Fitting antibody loops to the helices of an HPt domain

The chemical problem at this site was a mixed surface. Its helices displayed leucines and aromatic rings among arginines, histidines and acidic residues, so a binder had to cover nonpolar patches without stranding charged groups away from water. The target was an HPt domain-containing protein from a Gammaproteobacteria bacterium, possibly just one domain of it, and the binder was an antibody Fv. Nothing here was measured: the structures were predicted, and each effect came from comparing the modelled interfaces.

Target sequence: MPDESDIQARLQALRTAYAEQLPDKLAEVARQWAGMQAQPWSPEQAAVLHRQLHTLAGSAPTFGFADIGRRARQAERLLKAWSNALHGPGEGEAAELNGHIQALCTGHGDLRA

Starting Fv: VH: QVQLVQSGAEVKKPGSSVKVSCKASGGIISIYAISWVRQAPGQGLEWMGWILRFIRLTNYAQKFQGRVIITADESSNTAYMELNSLKSEDTAVYYCAKERDPDPDDDSYDFDFAFDIWGQGTMVTVSS VL: DIVLTQTPLSLPVSLGDQASISCRSSQSLSRSDGNIQLHWYLQKPGQSPKLLIYKVSNRASGVPDRFSGSGSGTDFTLKISRVEAEDLGVYFCSQSLFFLDTTFGAGTKLELK

Predicted starting complex, target first:
């Protein structure tokens, strides 16, 4: 039963509300990552970023933002490999994560006029 | 291990409001949907609504639309349910419940709304 | 709203019996992606509900293998292969088709003869 008009209207309202919050949440991710790059590796700061990415990966596809969800999942996988390490990522690994975060945060664009 | 601890029992008069709290410990509430479910004495379970705390998205059962307000405070890791214009039929135990985590290998990342952790319940009695 | 009808409403048993509880929905719970959000809970006297089975047949953490779930479309079944004293209480099915609303069945009381 994928297309009942009342259900579809309620689903669209939820998607619209999610879309309205999404630019601010993506900006939070970008700021968290930028802050991490400006200071020594911190497992605590990595846990914050991991939590942000996990939530996006889990919620964005559900509300119609599959590309954002996929990018968040890719970034989350890379970060999880380092999250318990006492050392941070190598130069190549950091560049790869940065690429995914940039794509996550800029490839989306502004959803509102 | 996530735990949900609710505020204590309340006795209210008709026409008043109640606000029940649900504090999480052992986990971060922000990545889950938190639902509120009530149970009148001797009756079944009735879902009232949920909140996705991270994005402050709420969804209410139609029966409660306009009377219920579900909120969350990220700094205290606490969710709240406020029910306004109370009637005697609102006498019930009110539960908060956490949606289970997605399975690690589930590529769908879909929320299934199975509630794996429940608060202990809060009895709200509405009487004249 | 989707209505879940549980049968029986009361199920008297002796310890060691096999028990079977039915949940029938007013419409198909099948989604185009193959997911079925039909879940089972046990509520023991004076306690909060406890998740037993999620998505038809998956046992929740810590649930004994004597509990099994099955079904599709509109018809779902919870089975207990050998009832123990701790299994007594009220069993609820729930559904969340379209994740907008959750509904519960009226419950089945499993009790000693």
């Amino acid at each position: 039963m994928p297309d009942e008009s009342d259900i579809q209207a309620r689903l669209q309202a939820l998607r619209t509300a999610y879309a309205e919050q999404l630019p601010d949440k993506l900006a939070e991710v970008a700021r968290q990552w930028a802050g991490m790059q400006a200071q020594p590796w911190s497992p605590e700061q990595a846990a914050v970023l991991h939590r942000q990415l996990h939530t996006l990966a889990g919620s964005a596809p559900t509300f119609g933002f599959a590309d954002i969800g996929r990018r968040a999942r890719q970034a989350e996988r890379l970060l999880k490999a380092w999250s318990n390490a006492l050392h941070g990522p190598g130069e190549g690994e950091a560049a790869e994560l940065n690429g995914h975060i940039q794509a996550l945060c800029t490839g989306h664009g502004d959803l509102r006029a | 291990q996530v735990q949900l601890v609710q505020s204590g029992a309340e006795v209210k008069k008709p026409g008043s409001s109640v606000k029940v709290s649900c504090k999480a410990s052992g986990g971060i509430i922000s990545i889950y949907a938190i639902s509120w479910v009530r149970q009148a004495p001797g009756q079944g379970l009735e879902w009232m609504g949920w909140i996705l705390r991270f994005i402050r998205l709420t969804n209410y059962a139609q029966k409660f639309q306009g009377r219920v307000i579900i909120t969350a405070d990220e700094s205290s890791n606490t969710a709240y349910m406020e029910l306004n214009s109370l009637k005697s039929e609102d006498t019930a135990v009110y539960y908060c419940a956490k949606e289970r985590d997605p399975d690690p290998d589930d590529d769908s990342y879909d929320f299934d709304f199975a509630f794996d952790i429940w608060g202990q319940g809060t009895m709200v009695t509405v009487s004249s | 709203d989707i209505v879940l009808t549980q049968t029986p409403l009361s199920l008297p048993v002796s310890l060691g019996d096999q028990a079977s509880i039915s949940c029938r929905s007013s419409q198909s719970l099948s989604r185009s992606d193959g997911n079925i959000q039909l879940h089972w809970y046990l509520q023991k006297p004076g306690q909060s509900p406890k998740l037993l089975i999620y998505k038809v047949s998956n046992r929740a953490s810590g649930v004994p293998d004597r509990f099994s779930g099955s079904g599709s479309g509109t018809d779902f079944t919870l089975k207990i292969s050998r009832v123990e004293a701790e299994d007594l209480g009220v069993y609820f099915c729930s559904q969340s088709l379209f994740f907008l609303d959750t509904t519960f069945g009226a419950g089945t009381k499993l009790e000693l003869k």

Numbering is sequential along each chain, with no antibody scheme applied. Binder residues are marked heavy or light, and unmarked residues belong to the target. Each mutant was compared with the parent, meaning the best design up to that point.

The first mutant combined heavy D107L, Y109R and D110K with light S30G, and came out behind in the prediction. The Fv adopted a different pose. Heavy Tyr109 in CDR-H3 had rested on Ala57 and Gly58, whereas the arginine paired with Asp6 and touched Ala9. Heavy Lys110 formed a salt bridge to Glu20, and neither heavy Leu107 nor light Gly30 held a steady contact. The new ion pairs apparently did not make up for the original fit, though no single swap could be blamed.

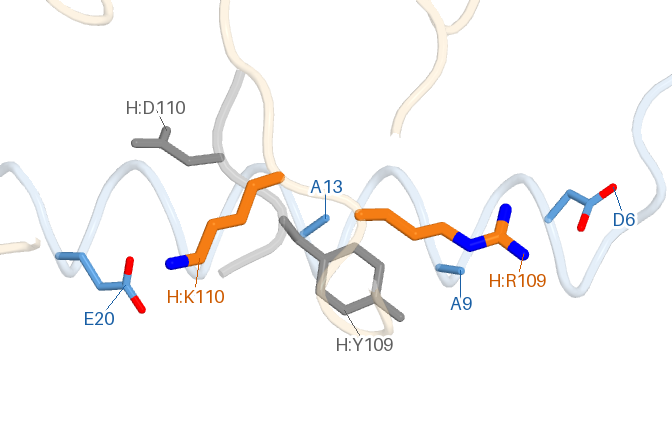
Heavy Y109R and D110K near target Asp6, Ala9, Ala13 and Glu20, with the old binder laid onto the new pose; old side chains are gray, new ones orange and target residues blue. Dashes in these pictures mark polar contacts in a single prediction; a bond that most other predictions lack is treated as absent in the text.

Heavy I28S, in CDR-H1, left the modelled interaction about the same. The isoleucine had leaned on Arg51, and the serine found no lasting partner, which suggested that this contact was worth little.

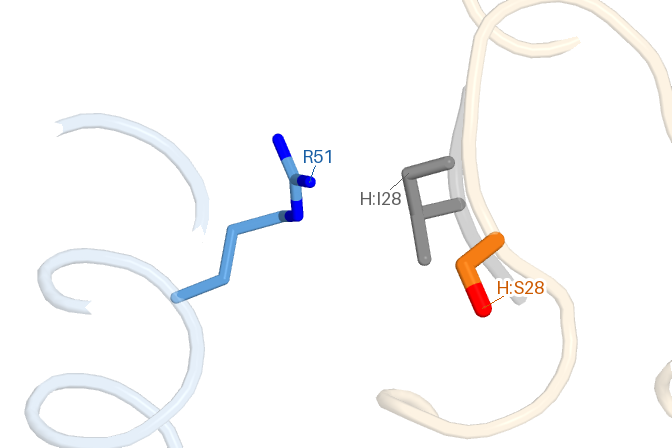
Heavy I28S beside target Arg51.

Light D101F, in CDR-L3, was computed to be favorable. The aspartate had formed a salt bridge with Arg10; the phenylalanine packed against that same arginine and Pro2. Elsewhere, heavy Phe54 reached Leu56 and CDR-H1 shifted its contacts from Arg51 to His54 and Thr55. An exposed salt bridge competes with water, so covering the arginine with a ring may have paid better. This mutant became the parent.

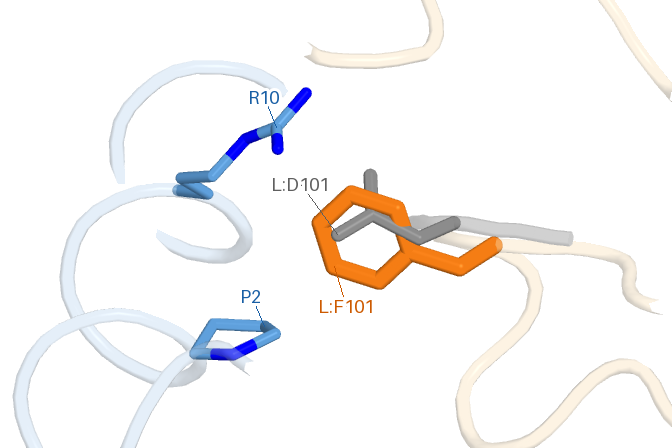
Light D101F with target Pro2 and Arg10.

With heavy I55L, in CDR-H2, the modelled interaction got weaker. Isoleucine had packed on Tyr18, Gln21 and Lys25. Leucine kept the backbone hydrogen bond to Gln21 but stopped packing on it, and heavy Trp50 lost Leu14. Since the two side chains are isomers, shape was the likely issue.

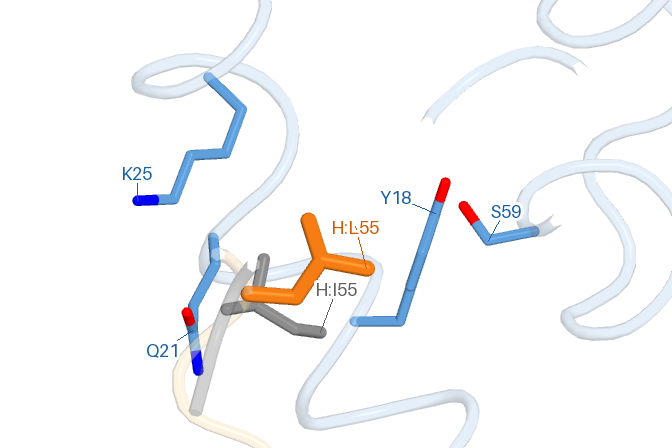
Heavy I55L among target Tyr18, Gln21, Lys25 and Ser59.

Heavy Y109V was computed to be unfavorable. The tyrosine had spanned Ala57, Gly58 and Arg73, while the shorter valine reached only Pro61. The salt bridge from heavy Asp107 to Arg73 also disappeared, along with CDR-H2 contacts to Leu14 and Phe63. In this parent, the ring may have helped seat the neighboring loops.

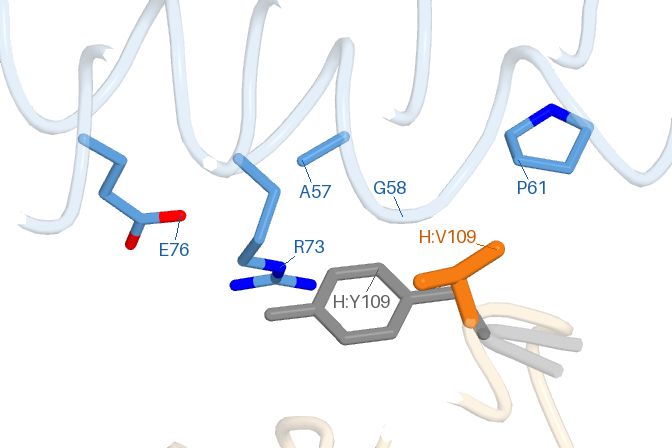
Heavy Y109V with target Ala57, Gly58, Pro61, Arg73 and Glu76.

Heavy F54L, in CDR-H2, came out behind in the prediction. Leucine preserved the backbone hydrogen bond to Lys25 and the packing on Lys25 and Thr55, but lost the phenylalanine's contact with Leu56. A smaller side chain probably left this space underfilled.

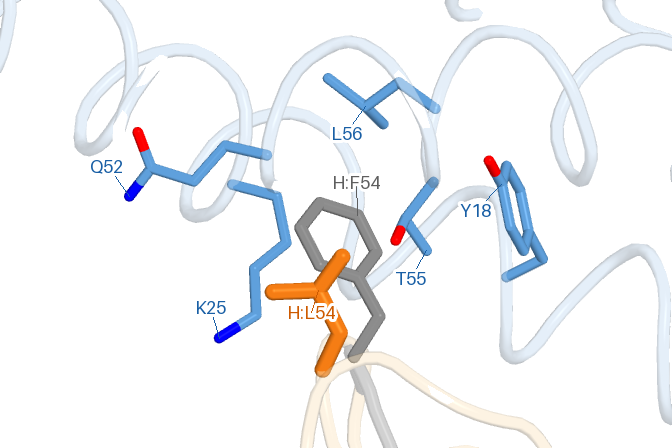
Heavy F54L with target Tyr18, Lys25, Gln52, Thr55 and Leu56.

The prediction hardly moved for heavy S108A, in CDR-H3. The serine had no steady partner and the alanine only grazed Arg73, so its hydroxyl seemed dispensable. The parent was kept.

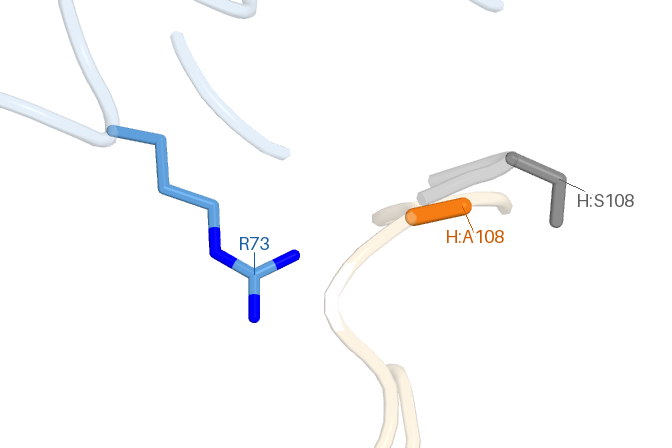
Heavy S108A near target Arg73.

A mutant carrying heavy W50L and light Q27W, F99S and L100F fell far behind in the prediction. No reliable pose emerged, so its contacts could not be read. In the parent, heavy Trp50 had touched Leu14, light Phe99 had covered Leu11, Leu14, Thr62 and Phe63, and light Leu100 had met Ile7, Arg10 and Leu11; light Gln27 had no steady contact. Disturbing so much of one nonpolar patch at once was a plausible cause.

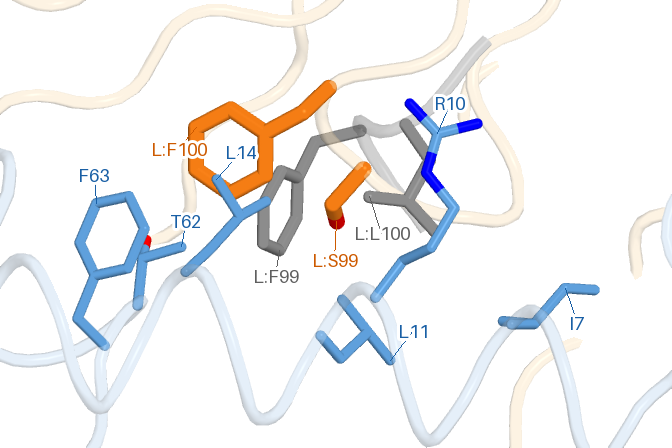
Light L100F and F99S, laid onto the parent's pose, with target Ile7, Arg10, Leu11, Leu14, Thr62 and Phe63.

Heavy D110L, in CDR-H3, made the modelled interaction stronger. Aspartate had merely brushed Thr62, whereas leucine packed against it. Heavy Tyr109 gained a backbone hydrogen bond to Thr62, heavy Leu52 reached Ser59 and heavy Ile29 reached His50. Removing a charge that had no partner probably let the loop settle against the threonine. The swap was carried forward.

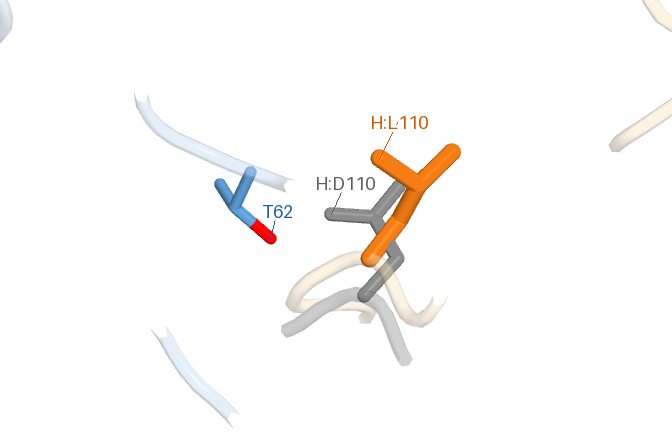
Heavy D110L beside target Thr62.

Heavy F54W together with light L97H came out ahead in the prediction. By now heavy Phe54 lay among Lys25, Glu28, Val29, Gln52, Thr55 and Leu56. Tryptophan retained all of these and added a hydrogen bond to Glu28, something an indole NH can offer and a phenyl ring cannot. In CDR-L3, light Leu97 had no steady contact and the histidine only skimmed Ile7. The tryptophan looked the likelier contributor, but it was not tested alone, and both swaps entered the parent.

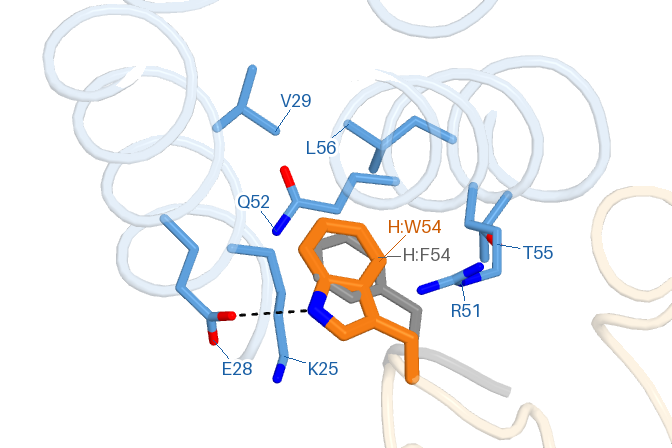
Heavy F54W among target Lys25, Glu28, Val29, Arg51, Gln52, Thr55 and Leu56.

Heavy Y109D came out level in the prediction and was not kept. Tyrosine had packed on Ala57 and Arg73, and aspartate made no steady contact. The contacts did not explain why this was tolerated when valine had not been; perhaps the newer parent depended less on that ring.

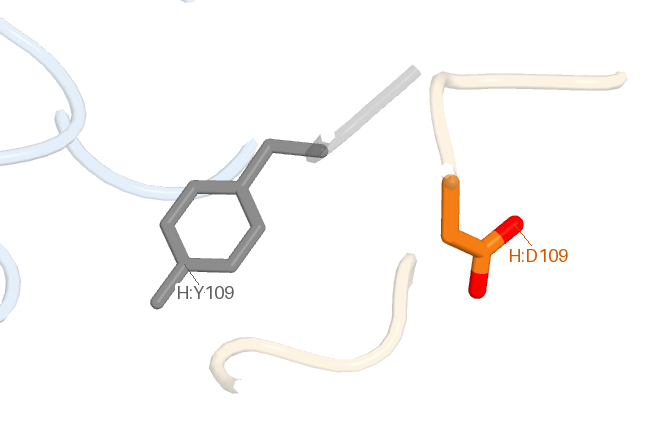
Heavy Y109D, with the old binder laid onto the new pose and no target residue close enough to draw.

The combination of heavy Y32L, D103Y and F111M with light F99P was computed to be favorable. Heavy Asp103 in CDR-H3 had made no steady contact, but tyrosine there lay against His54, Ala57, Arg73 and Glu76, a partly polar surface suited to a ring with a hydroxyl. The other swaps trimmed contacts. Heavy Leu32 kept His54 and Gly58 but lost Thr55, and heavy Met111 gave up Gly58 while holding Ser59 and Thr62, including the backbone hydrogen bond. Light Pro99 retained only Leu11 from the phenylalanine's broad footprint, while light Leu100 picked up Leu14. Credit could not be divided, and all four were carried forward.

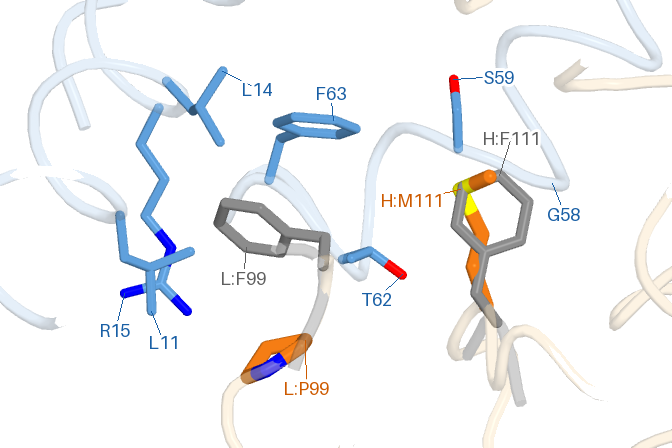
Light F99P and heavy F111M with target Leu11, Leu14, Arg15, Gly58, Ser59, Thr62 and Phe63.

For heavy I55R, Y103F and Y109F plus light F101Y, the modelled interaction got weaker. Heavy Arg55 lost the isoleucine's hold on Tyr18, Gln21 and Lys25, and light Tyr101 lost the phenylalanine's packing on Ile7, Arg10, Leu11 and Leu14. Heavy Phe103 stayed in place, trading Glu76 for Gly58, while heavy Phe109 left Arg73 and made only glancing contacts. Added polarity at two packed positions may have been the cost, although neither swap was isolated.

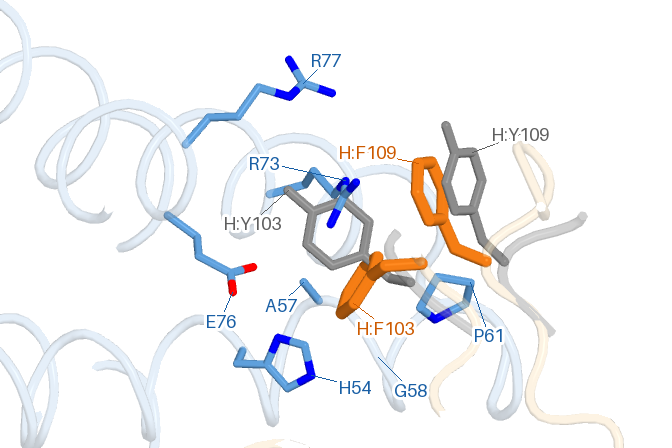
Heavy Y103F and Y109F with target His54, Ala57, Gly58, Pro61, Arg73, Glu76 and Arg77.

Heavy L32A, I55T and Y103V with light F98V were computed to be unfavorable as a set. Heavy Thr55 held Gln21 but not Tyr18 or Lys25. Heavy Ala32 scarcely reached His54, heavy Val103 only brushed Arg73, and light Val98 lost the ring's packing on Glu4 and Ile7. Every swap shrank a side chain, so the loss was probably spread across the interface.

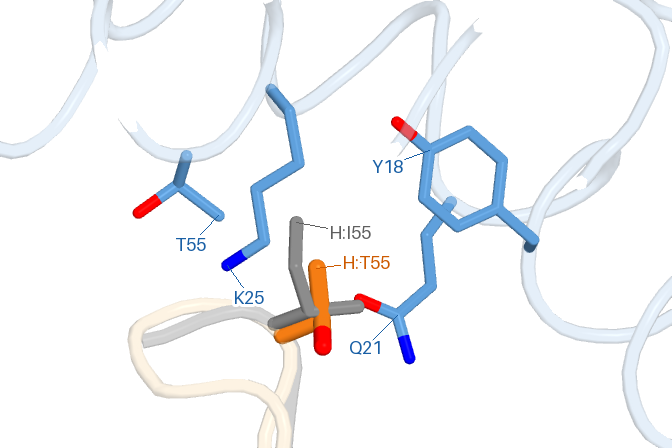
Heavy I55T with target Tyr18, Gln21, Lys25 and Thr55.

Heavy L110H was computed to be roughly neutral, leaving the parent in place. Leucine had covered Pro61 and Thr62, and histidine kept only Pro61. Given the earlier gain over aspartate, this position seemed to need an uncharged side chain that could pack, with some freedom in its shape.

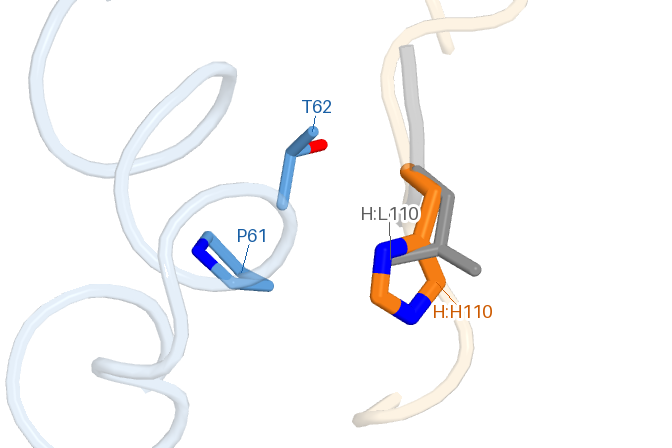
Heavy L110H with target Pro61 and Thr62.

Heavy S30L with L32V, both in CDR-H1, left the modelled interaction essentially unchanged. Where serine had grazed His54, heavy Leu30 packed on His50, Arg51 and His54, but heavy Ile29 lost those very partners. Heavy Val32 kept Gly58 and traded His54 for Ser59. The loop appeared to have reassigned its contacts without real gain, and neither swap was kept.

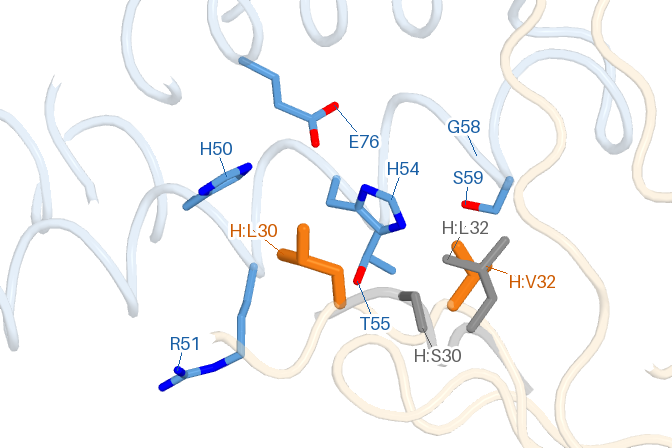
Heavy L32V and S30L with target His50, Arg51, His54, Thr55, Gly58, Ser59 and Glu76.

Heavy L52T, in CDR-H2, came out neither ahead nor behind in the prediction. Threonine kept Phe63 but lost the leucine's contacts with Tyr18 and Ser59, which suggested that the extra reach mattered little.

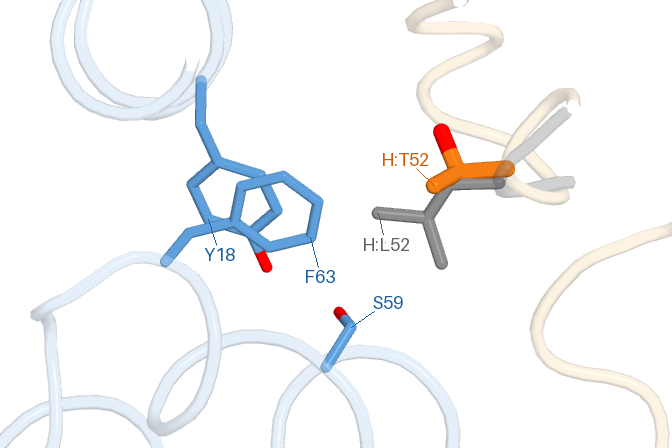
Heavy L52T with target Tyr18, Ser59 and Phe63.

The best design therefore carried heavy Y32L, F54W, D103Y, D110L and F111M, and light L97H, F99P and D101F. It came out far ahead of the start in the prediction, with a confidently modelled interface.

Final Fv: VH: QVQLVQSGAEVKKPGSSVKVSCKASGGIISILAISWVRQAPGQGLEWMGWILRWIRLTNYAQKFQGRVIITADESSNTAYMELNSLKSEDTAVYYCAKERDPYPDDDSYLMDFAFDIWGQGTMVTVSS VL: DIVLTQTPLSLPVSLGDQASISCRSSQSLSRSDGNIQLHWYLQKPGQSPKLLIYKVSNRASGVPDRFSGSGSGTDFTLKISRVEAEDLGVYFCSQSHFPLFTTFGAGTKLELK

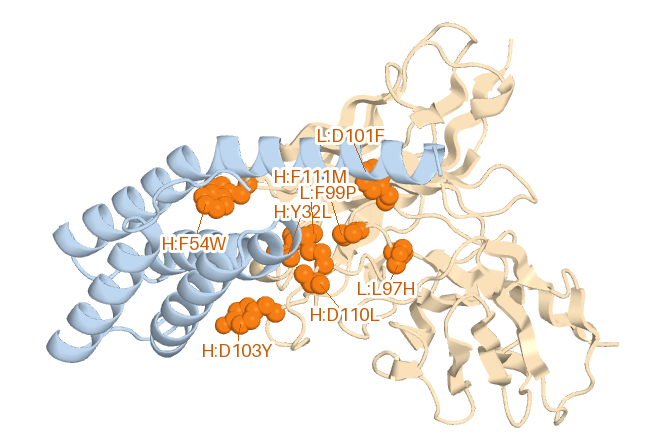
The whole final complex, with the target pale blue, the binder pale orange and side chains that differ from the start as orange spheres.

What the predictions favored on this target was broad packing, even beside charged residues. The patch around Ile7, Arg10, Leu11, Leu14 and Phe63 took hydrophobic side chains, with phenylalanine at light 101 supported by light Phe98, light Leu100 and heavy Trp50. The space between Lys25, Glu28 and Leu56 favored a large aromatic at heavy 54, and isoleucine next door at heavy 55 was the best fit tried against Tyr18 and Gln21. Pro61 and Thr62 accepted leucine or histidine at heavy 110. The surface from His54 to Glu76 accommodated a ring at heavy 103, though that was only tested alongside other swaps.

The predictions argued against aspartate at light 101 or heavy 110, shrinking heavy 54, reshaping heavy 55, and stripping heavy Trp50 and the CDR-L3 packing together. New salt bridges bought with a change of pose did not pay. Heavy 28, 52 and 108 tolerated the swaps tried, while the need for tyrosine at heavy 109 appeared to depend on the rest of the interface.